# Varying a nanobody against threonylcarbamoyl-AMP synthase

Our target is a bacterial threonylcarbamoyl-AMP synthase: MSKAVVFQLDSDRPNLKRLQRVVDELNNGSVIVYPTDTLYGFGCDIAAHKAVDRIVSIKGFSEKHFMSFVCADLGQAAQYVNLDNHAFSILRRILPGPYTIILEANRAVPKVLLNKRKTIGIRIPDSPVARTLVETLGRPILSSSVSTPDGRNLVDPEEIYKLFGAQVDMILDQGIIAGESSTVLAYENQEWTVIREGKGPIDFL

Our binder starts as this nanobody: QLQLVESGGGLVQAGGSMRLSCAASRNIDRTVMGWHRQAPGKQRELVAKIWKERITYADSVKGRFTISRDNTKNTVYLQMNSLKVEDTAVYYCAALWWFSTEPYWGQGTQVTVSS

A model of the two together, with the target as the first chain:
Amino acid sequence: MSKAVVFQLDSDRPNLKRLQRVVDELNNGSVIVYPTDTLYGFGCDIAAHKAVDRIVSIKGFSEKHFMSFVCADLGQAAQYVNLDNHAFSILRRILPGPYTIILEANRAVPKVLLNKRKTIGIRIPDSPVARTLVETLGRPILSSSVSTPDGRNLVDPEEIYKLFGAQVDMILDQGIIAGESSTVLAYENQEWTVIREGKGPIDFL
Amino acid sequence: QLQLVESGGGLVQAGGSMRLSCAASRNIDRTVMGWHRQAPGKQRELVAKIWKERITYADSVKGRFTISRDNTKNTVYLQMNSLKVEDTAVYYCAALWWFSTEPYWGQGTQVTVSS
């Protein structure tokens, strides 16, 4: 596999015409690295089965291997997860934001992506780049954080290129980021559980 | 609940061969399967992993070890050839449903390589 194309991003605002090239790569089954409001992530179109397999292989037995669907908004998320009125009322106040929300999956989620509890993680990042990619693609991006196998988050695109440039097709370089992990919340049986407190505050619970 | 049971460990002379087996109590089709090892005084390390047709080996074992799986028998194997004293460790079988937070681990099997 040839090394990844490095795609420099303007940190001031997304360029929609340039981001269309990235969306074309996603539609063609590429695996990318892209920035979010928390960490850099590996990403692919959820419909691209071979790209999904590539990310699973990269992340298998890493200390940070959890995967989520990056969605543009709650309307898109609701196509894949069950949201009752209580969950919706809280989520609309905190999203977009640095949260991963574990929710019951509905039948639209491919069986290969389901655990035994039939839940998935959802993110709606406070990131114009990430949201533009997902909106333009028209489907969620399957995503997992970029880290070393022992769980160190990678915040520098140059280090990411060194370690993963032969394993991914494109790296969206937005410079060095702060690298704080998302807050992880689970919603089950009409109750919230804090799985991990990260960048997102939880005082609203 | 998934149970993993390793077998095939024991004592072997350097340069010898050994085959480890890992029997799973449930279907493993949708898991990343792996062999890890822990030598005395060291952290547990990945030896080999397999997901569908995608296989990864630690550099220290490339060319000497082969991982394979038989999903009809829910079994994963590690064929170890050209064994070195440095390969002495407890070998653990692991299974990860890739969207799960934690792997399932076997109890381990001792492999001792004598000079």
């Amino acid at each position: 596999m040839s090394k990844a194309v490095v795609f420099q991003l303007d940190s001031d605002r997304p360029n929609l015409k340039r981001l269309q090239r990235v969306v074309d790569e996603l539609n063609n089954g590429s695996v990318i690295v892209y920035p979010t409001d928390t960490l850099y992530g590996f990403g692919c179109d959820i419909a691209a089965h071979k790209a999904v397999d590539r990310i699973v292989s990269i992340k298998g037995f890493s200390e940070k291997h959890f995967m989520s669907f990056v969605c543009a908004d709650l309307g898109q998320a609701a196509q894949y997860v069950n949201l009752d009125n209580h969950a919706f009322s809280i989520l609309r106040r905190i999203l977009p934001g640095p949260y991963t929300i574990i929710l019951e999956a509905n039948r639209a989620v491919p069986k290969v992506l389901l655990n035994k509890r039939k839940t998935i993680g959802i993110r709606i990042p406070d990131s114009p780049v990430a949201r533009t990619l997902v909106e333009t693609l028209g489907r969620p991006i399957l995503s997992s954080s970029v880290s070393t196998p022992d769980g160190r988050n990678l915040v520098d695109p140059e280090e990411i290129y060194k370690l993963f440039g032969a394993q991914v097709d494109m790296i969206l370089d937005q410079g060095i980021i702060a690298g704080e992990s998302s807050t992880v919340l689970a919603y089950e049986n009409q109750e919230w559980t804090v799985i991990r407190e990260g960048k997102g505050p939880i005082d609203f619970l | 609940q998934l149970q993993l049971v390793e077998s095939g460990g024991g004592l072997v002379q350097a340069g010898g061969s050994m085959r480890l087996s890992c029997a799973a109590s449930r279907n493993i089709d949708r898991t990343v399967m792996g062999w890890h090892r822990q030598a005395p005084g060291k952290q547990r390390e990945l030896v080999a992993k397999i997901w569908k047709e995608r296989i990864t080996y630690a550099d220290s074992v490339k060319g000497r070890f082969t991982i394979s799986r038989d999903n009809t028998k829910n079994t994963v194997y590690l064929q170890m050839n050209s064994l070195k004293v440095e390969d002495t460790a407890v070998y653990y079988c692991a299974a990860l449903w890739w969207f799960s937070t934690e792997p399932y681990w076997g109890q381990g099997t001792q492999v001792t390589v004598s000079s």

The site combines a target helix carrying D53, R54, V56 and S57, the following loop with G60, F61, H65, F66 and M67, and a separate stretch from V112 to K116. The nanobody lays CDR2 along the helix, surrounds target F61 with framework and CDR residues, and extends CDR3 toward target M67 and L113.

Residues are numbered sequentially along each chain, without an antibody numbering scheme. Every structure and binding effect we discuss is computed, and none is measured. Each design is built on the best so far, which we call the working design, and compared with it.

## 1. W51->Y

We begin in CDR2 with W51->Y, which is predicted to improve binding. Like tryptophan, tyrosine hydrogen-bonds to target D53 and rests against D53 and V56, so the local contacts do not explain the gain.

The smaller ring may let the binder settle differently. Binder R30, L46 and F99 now reach target V112, F61 and F69, respectively, while CDR3 gives up some contacts with target V112, L114 and N115. We carry Y51 forward.

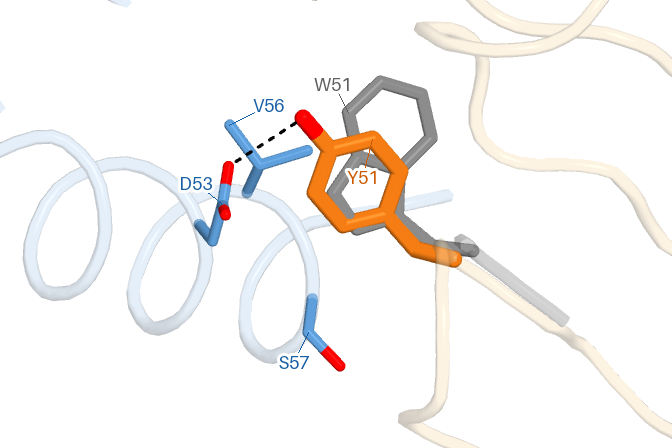
W51->Y beside target D53, V56 and S57, with the old side chain in gray, the new one in orange and target residues in blue. Here and below, any dashes link polar atoms that lie close in one sampled model; the text follows the consensus of the predictions, so the two can differ.

## 2. V32->K/M33->Y

With V32->K/M33->Y in CDR1, the nanobody is far less likely to bind, by the model. Binder V32 normally sits against target G60 and F61, while M33 only grazes that phenylalanine. The variant has no reliable bound structure. A charged lysine may be costly in such a nonpolar spot, but we cannot separate that from the added tyrosine.

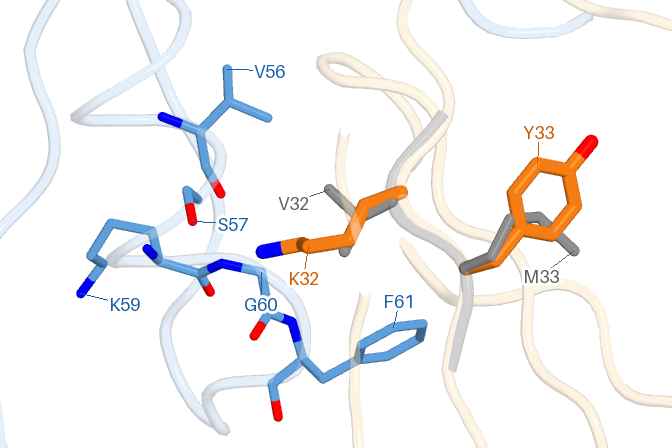
V32->K/M33->Y overlaid on the earlier pose, near target K59, G60 and F61.

## 3. K49->E/F99->L

K49->E/F99->L is expected to reduce affinity sharply. In the working design, K49 of CDR2 hydrogen-bonds to the target backbone at S57, I58 and G60 and lies against F61. In CDR3, F99 touches target M67, F69 and I120, and its backbone bonds to target N115.

Again the variant cannot be placed with confidence. Glutamate cannot donate hydrogen bonds to backbone carbonyls as lysine does, and leucine offers less surface than phenylalanine. Either could contribute.

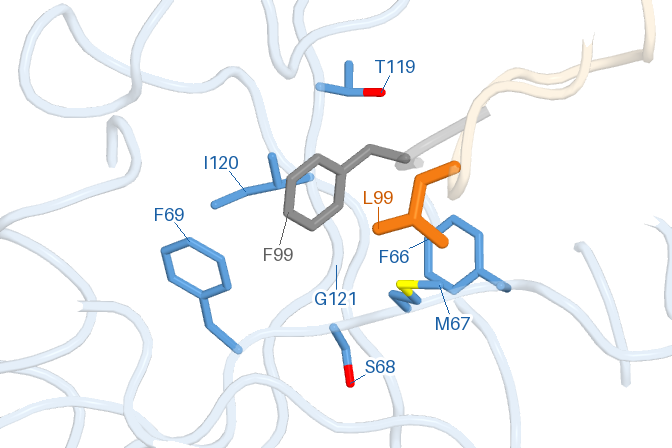
F99->L overlaid on the earlier pose, near target M67, F69 and I120.

## 4. R26->Q

R26->Q, in CDR1, leaves predicted binding essentially unchanged. In the starting complex this arginine lies near target K116, a like charge. In the working design, however, it has no lasting contact with the target, and neither does glutamine, so there may be little repulsion to relieve. Binder W98 loses touch with target L142 at no evident cost. We keep R26.

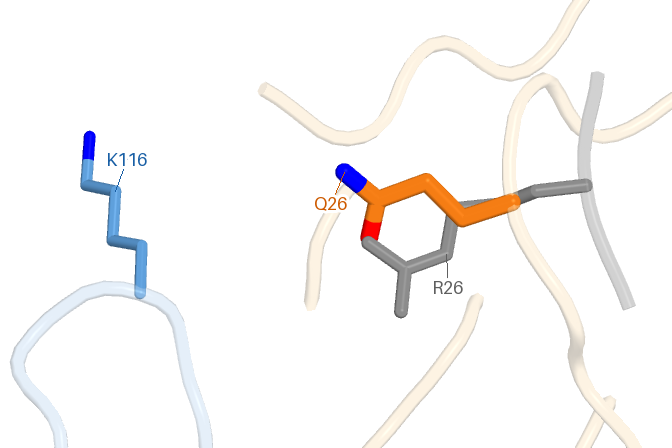
R26->Q shown with target K116.

## 5. K52->F/W98->L

The pair K52->F/W98->L comes out far behind in the prediction. At binder position 52, phenylalanine still touches target D53 but cannot form lysine's salt bridge. In CDR3, L98 keeps tryptophan's contacts with target V56, M67 and L113 but misses V52 and L142.

Elsewhere, binder L46 leaves target F61, and binder K49 loses its hydrogen bond to target I58. The missing charge pair is a plausible cause, though neither mutation is tested alone.

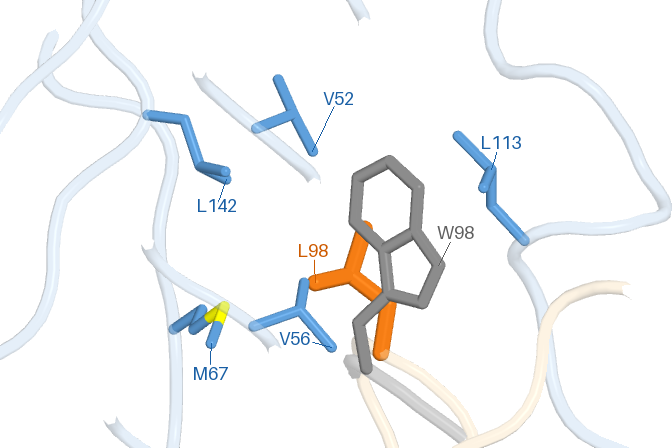
W98->L among target V52, V56, M67, L113 and L142.

## 6. G34->M/R54->Y

Next comes G34->M/R54->Y, which is predicted to impair binding severely. G34 in CDR1 only brushes target F61, and the binder's R54, in CDR2, rests against the target's own R54 and S57. No dependable pose emerges for the variant. Methionine may not fit where glycine sat, but this pair alone cannot tell us which mutation is responsible.

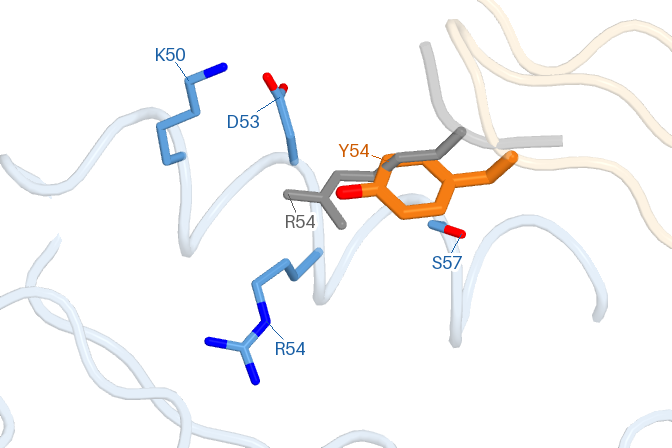
Binder R54->Y with target K50, D53, R54 and S57.

## 7. R54->Q

The single mutation R54->Q scores below the working design in the prediction. Glutamine keeps the contact with target S57 but no longer reaches target R54, and binder F99 slips away from target M67. You might expect that separating two arginines would help. The result suggests that covering this part of the helix matters more than removing the like charge.

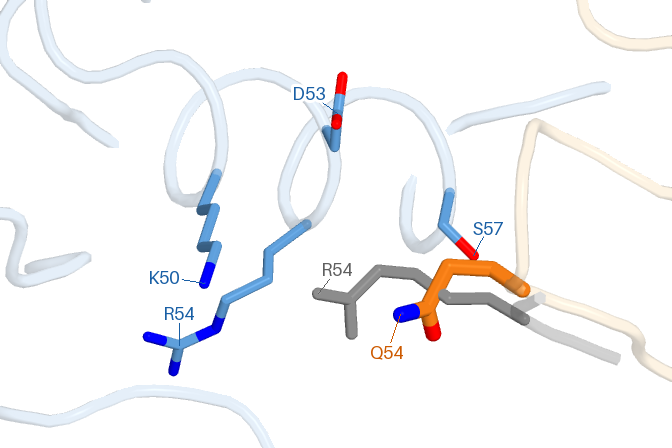
Binder R54->Q facing target K50, D53, R54 and S57.

## 8. R54->Y/S100->E

R54->Y/S100->E is expected to enhance affinity. Tyrosine retains the contacts with target R54 and S57 and adds D53, plausibly because a broad ring lies well along the helix. In CDR3, E100 preserves serine's backbone hydrogen bond to target H65, and also leans on target K116 and bonds to its backbone.

Binder W98 trades target L142 for V112, binder F99 trades target F69 for N115, and binder L46 leaves target F61. We cannot divide the credit between the mutations, and both go forward. Since Y54 is tolerated here, G34->M becomes the likelier problem in design 6.

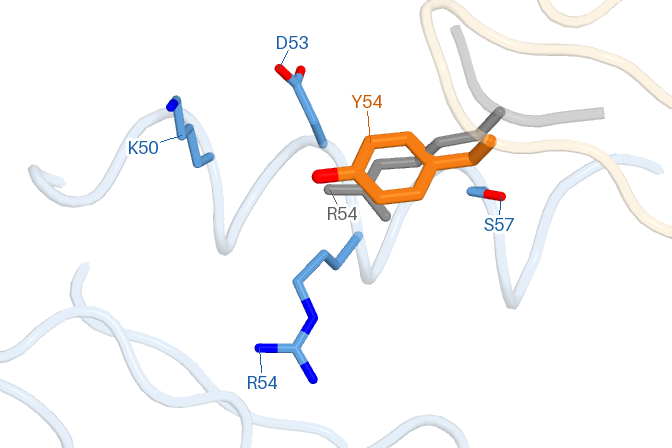
Binder R54->Y alongside target K50, D53, R54 and S57.

## 9. Y51->R/Y54->F

By the model, Y51->R/Y54->F makes the nanobody much less likely to bind. Binder F54 touches the same residues as tyrosine did. Binder R51 forms a salt bridge with target D53, but gives up the ring's hydrogen bond and its close fit against target D53, V56 and S57.

A new hydrogen bond from binder R30 to the backbone of target K111 does not make up the difference. The contacts point toward lost packing at position 51.

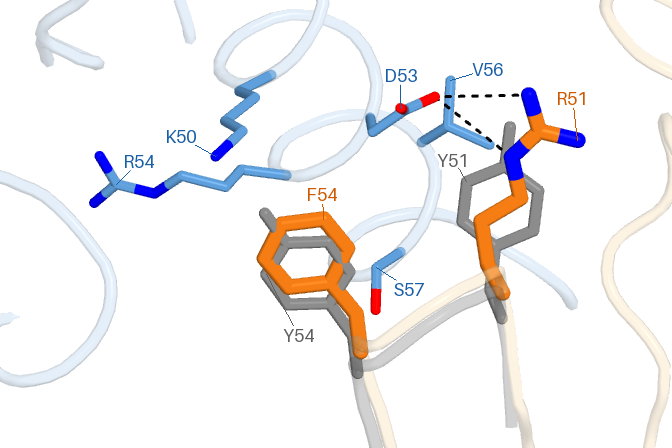
Y51->R/Y54->F with target D53, R54, V56 and S57.

## 10. Y54->W

Y54->W comes out level with the working design in the prediction. Tryptophan covers target D53, R54 and S57 just as tyrosine does. The larger ring finds no new partner, so its extra surface apparently adds little. Y54 stays.

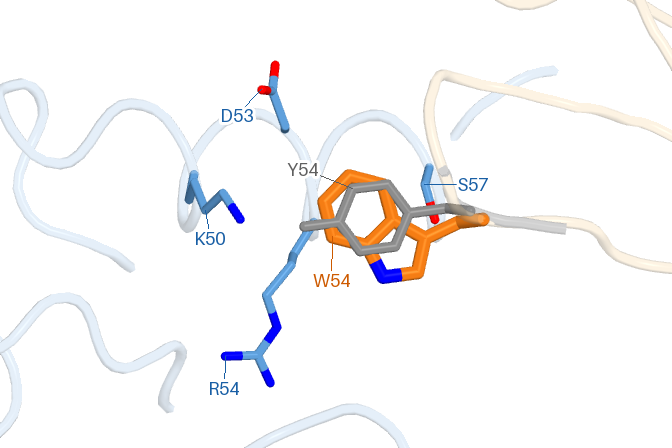
Y54->W next to target K50, D53, R54 and S57.

## 11. Y54->F

On its own, Y54->F has no appreciable effect on predicted affinity. The contacts with target D53, R54 and S57 persist, suggesting that the hydroxyl is dispensable. This also clarifies design 9, whose large loss now traces to Y51->R, at least alongside F54. The working design is unchanged.

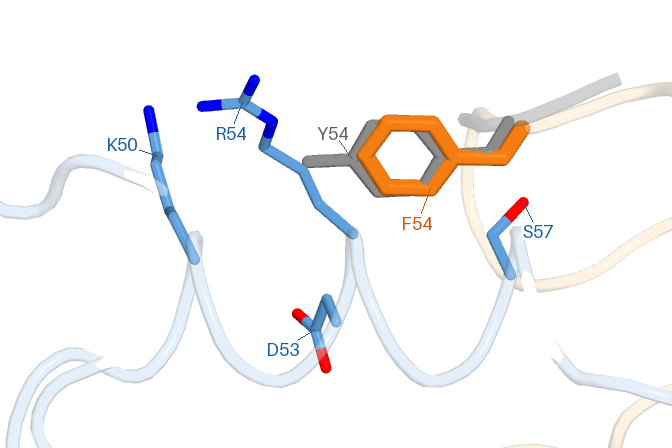
Y54->F beside target K50, D53, R54 and S57.

## 12. W98->Y/F99->V

Back in CDR3, W98->Y/F99->V is about as likely to bind as the working design, by the model. Binder W98 touches target V52, V56 and V112, whereas tyrosine touches V56, M67 and L113 and hydrogen-bonds to the V112 backbone. Binder F99 touches target M67, L113, N115 and L142, whereas valine touches L113, L114 and N115.

Binder T101 also loses its backbone bond to target H65. The loop seems to cover this largely hydrophobic patch in another way, with gains and losses balancing. We keep neither mutation.

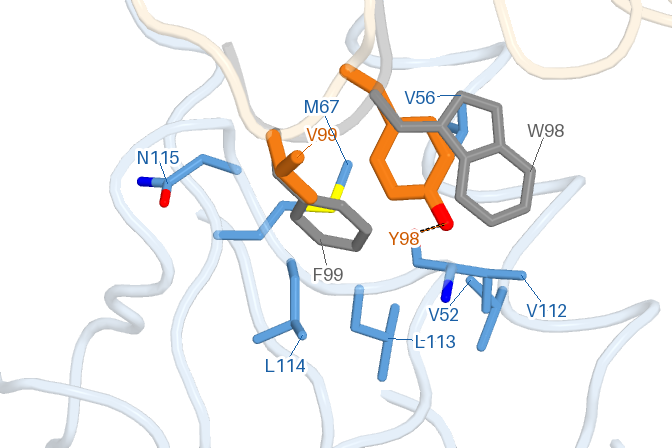
W98->Y/F99->V among target V56, M67, V112, L113, L114 and N115.

## 13. A95->S

A95->S is predicted neither to improve nor to impair binding. Alanine and serine alike make only glancing contact with target F61 from this CDR3 position, so the added hydroxyl seems to have little to engage. We retain A95.

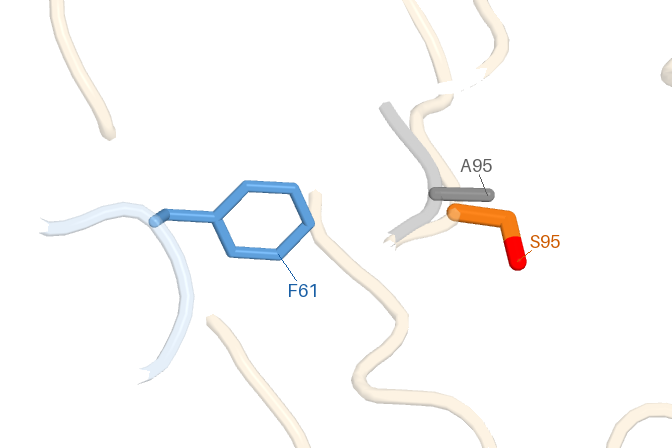
A95->S near target F61.

## 14. E100->D

With E100->D, expected affinity holds steady. The shorter aspartate loses glutamate's contacts with target K116 but keeps the backbone hydrogen bond to target H65. Those K116 contacts therefore appear to contribute little, although a negative charge near that lysine could still be useful. E100 remains.

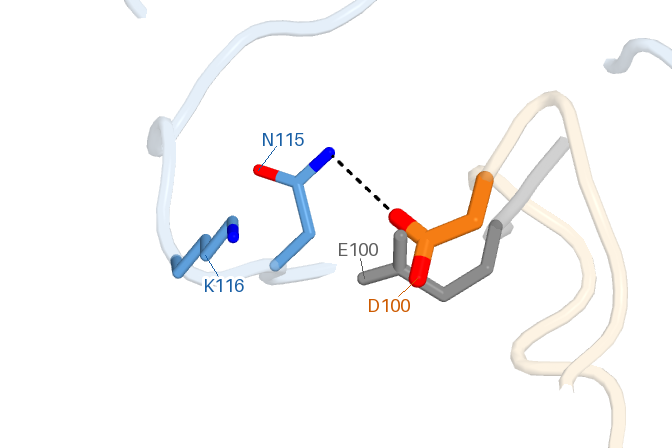
E100->D with target N115 and K116.

## 15. Y54->V

In the prediction, Y54->V scores far below the working design. Valine touches target S57 but falls short of D53 and R54. Binder W98 also loses target V112, and binder T101 loses its backbone bond to target H65.

Hydrophobicity alone appears insufficient here. Both valine and glutamine lose contact with target R54 and fall behind, while every aromatic ring we see placed there reaches it.

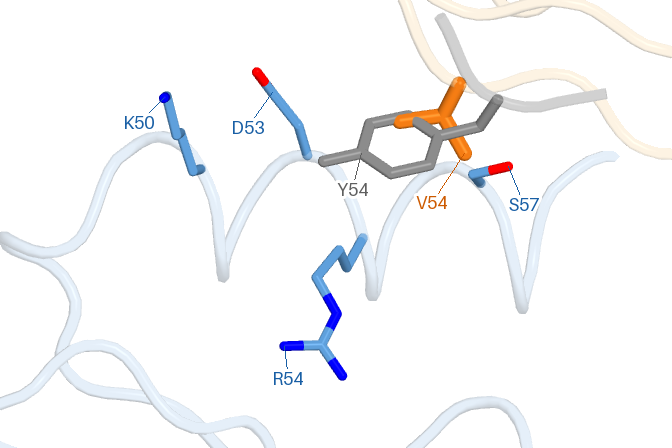
Y54->V opposite target K50, D53, R54 and S57.

## 16. W98->A

W98->A is predicted to improve binding. Alanine keeps the contact with target V56 and gives up V52 and V112, while its binder neighbour F99 gains both target V56 and V112.

One reading is that removing the bulky ring lets phenylalanine settle more fully into the hydrophobic patch. With tryptophan dispensable, K52->F looks more suspect in design 5, although leucine need not behave like alanine. We carry A98 forward.

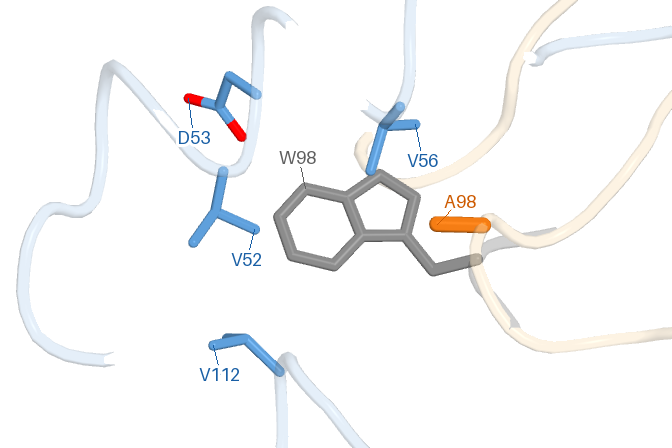
W98->A with target V52, D53, V56 and V112.

## What this target wants

Design 16 is the best of the series, with a confidently modelled interface, and it comes out far ahead of the start in the prediction. It carries W51->Y/R54->Y/W98->A/S100->E: QLQLVESGGGLVQAGGSMRLSCAASRNIDRTVMGWHRQAPGKQRELVAKIYKEYITYADSVKGRFTISRDNTKNTVYLQMNSLKVEDTAVYYCAALWAFETEPYWGQGTQVTVSS

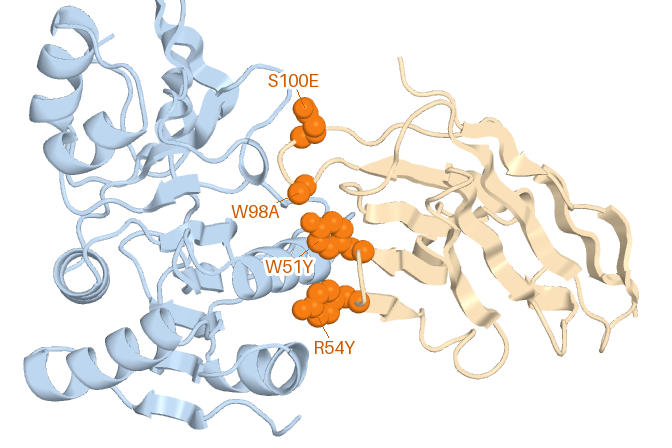
The whole final complex, with the target in pale blue, the binder in pale orange and the side chains that differ from the start as orange spheres.

Along the target helix, the predictions favor aromatic rings with well-placed lysines. Binder position 51 prefers tyrosine, which both bonds to target D53 and covers V56. Position 54 accepts tyrosine, phenylalanine or tryptophan, each spanning target D53, R54 and S57. Binder K52 pairs with target D53, and binder K49 bonds to the backbone at the helix end. Both look worth keeping, though each is changed only alongside another mutation.

Around target F61, the favored designs preserve the enclosure formed by binder V32, H36, K49, A94, L96 and P103. At the hydrophobic patch, they favor a small residue at binder position 98 beside phenylalanine at 99. The backbone at binder positions 100 and 101 holds target H65, and either acidic side chain serves at 100.

The predictions argue against arginine at binder position 51 and against valine or glutamine at 54. More tentatively, they warn against charge at 32, bulk at 34 and an acid at 49.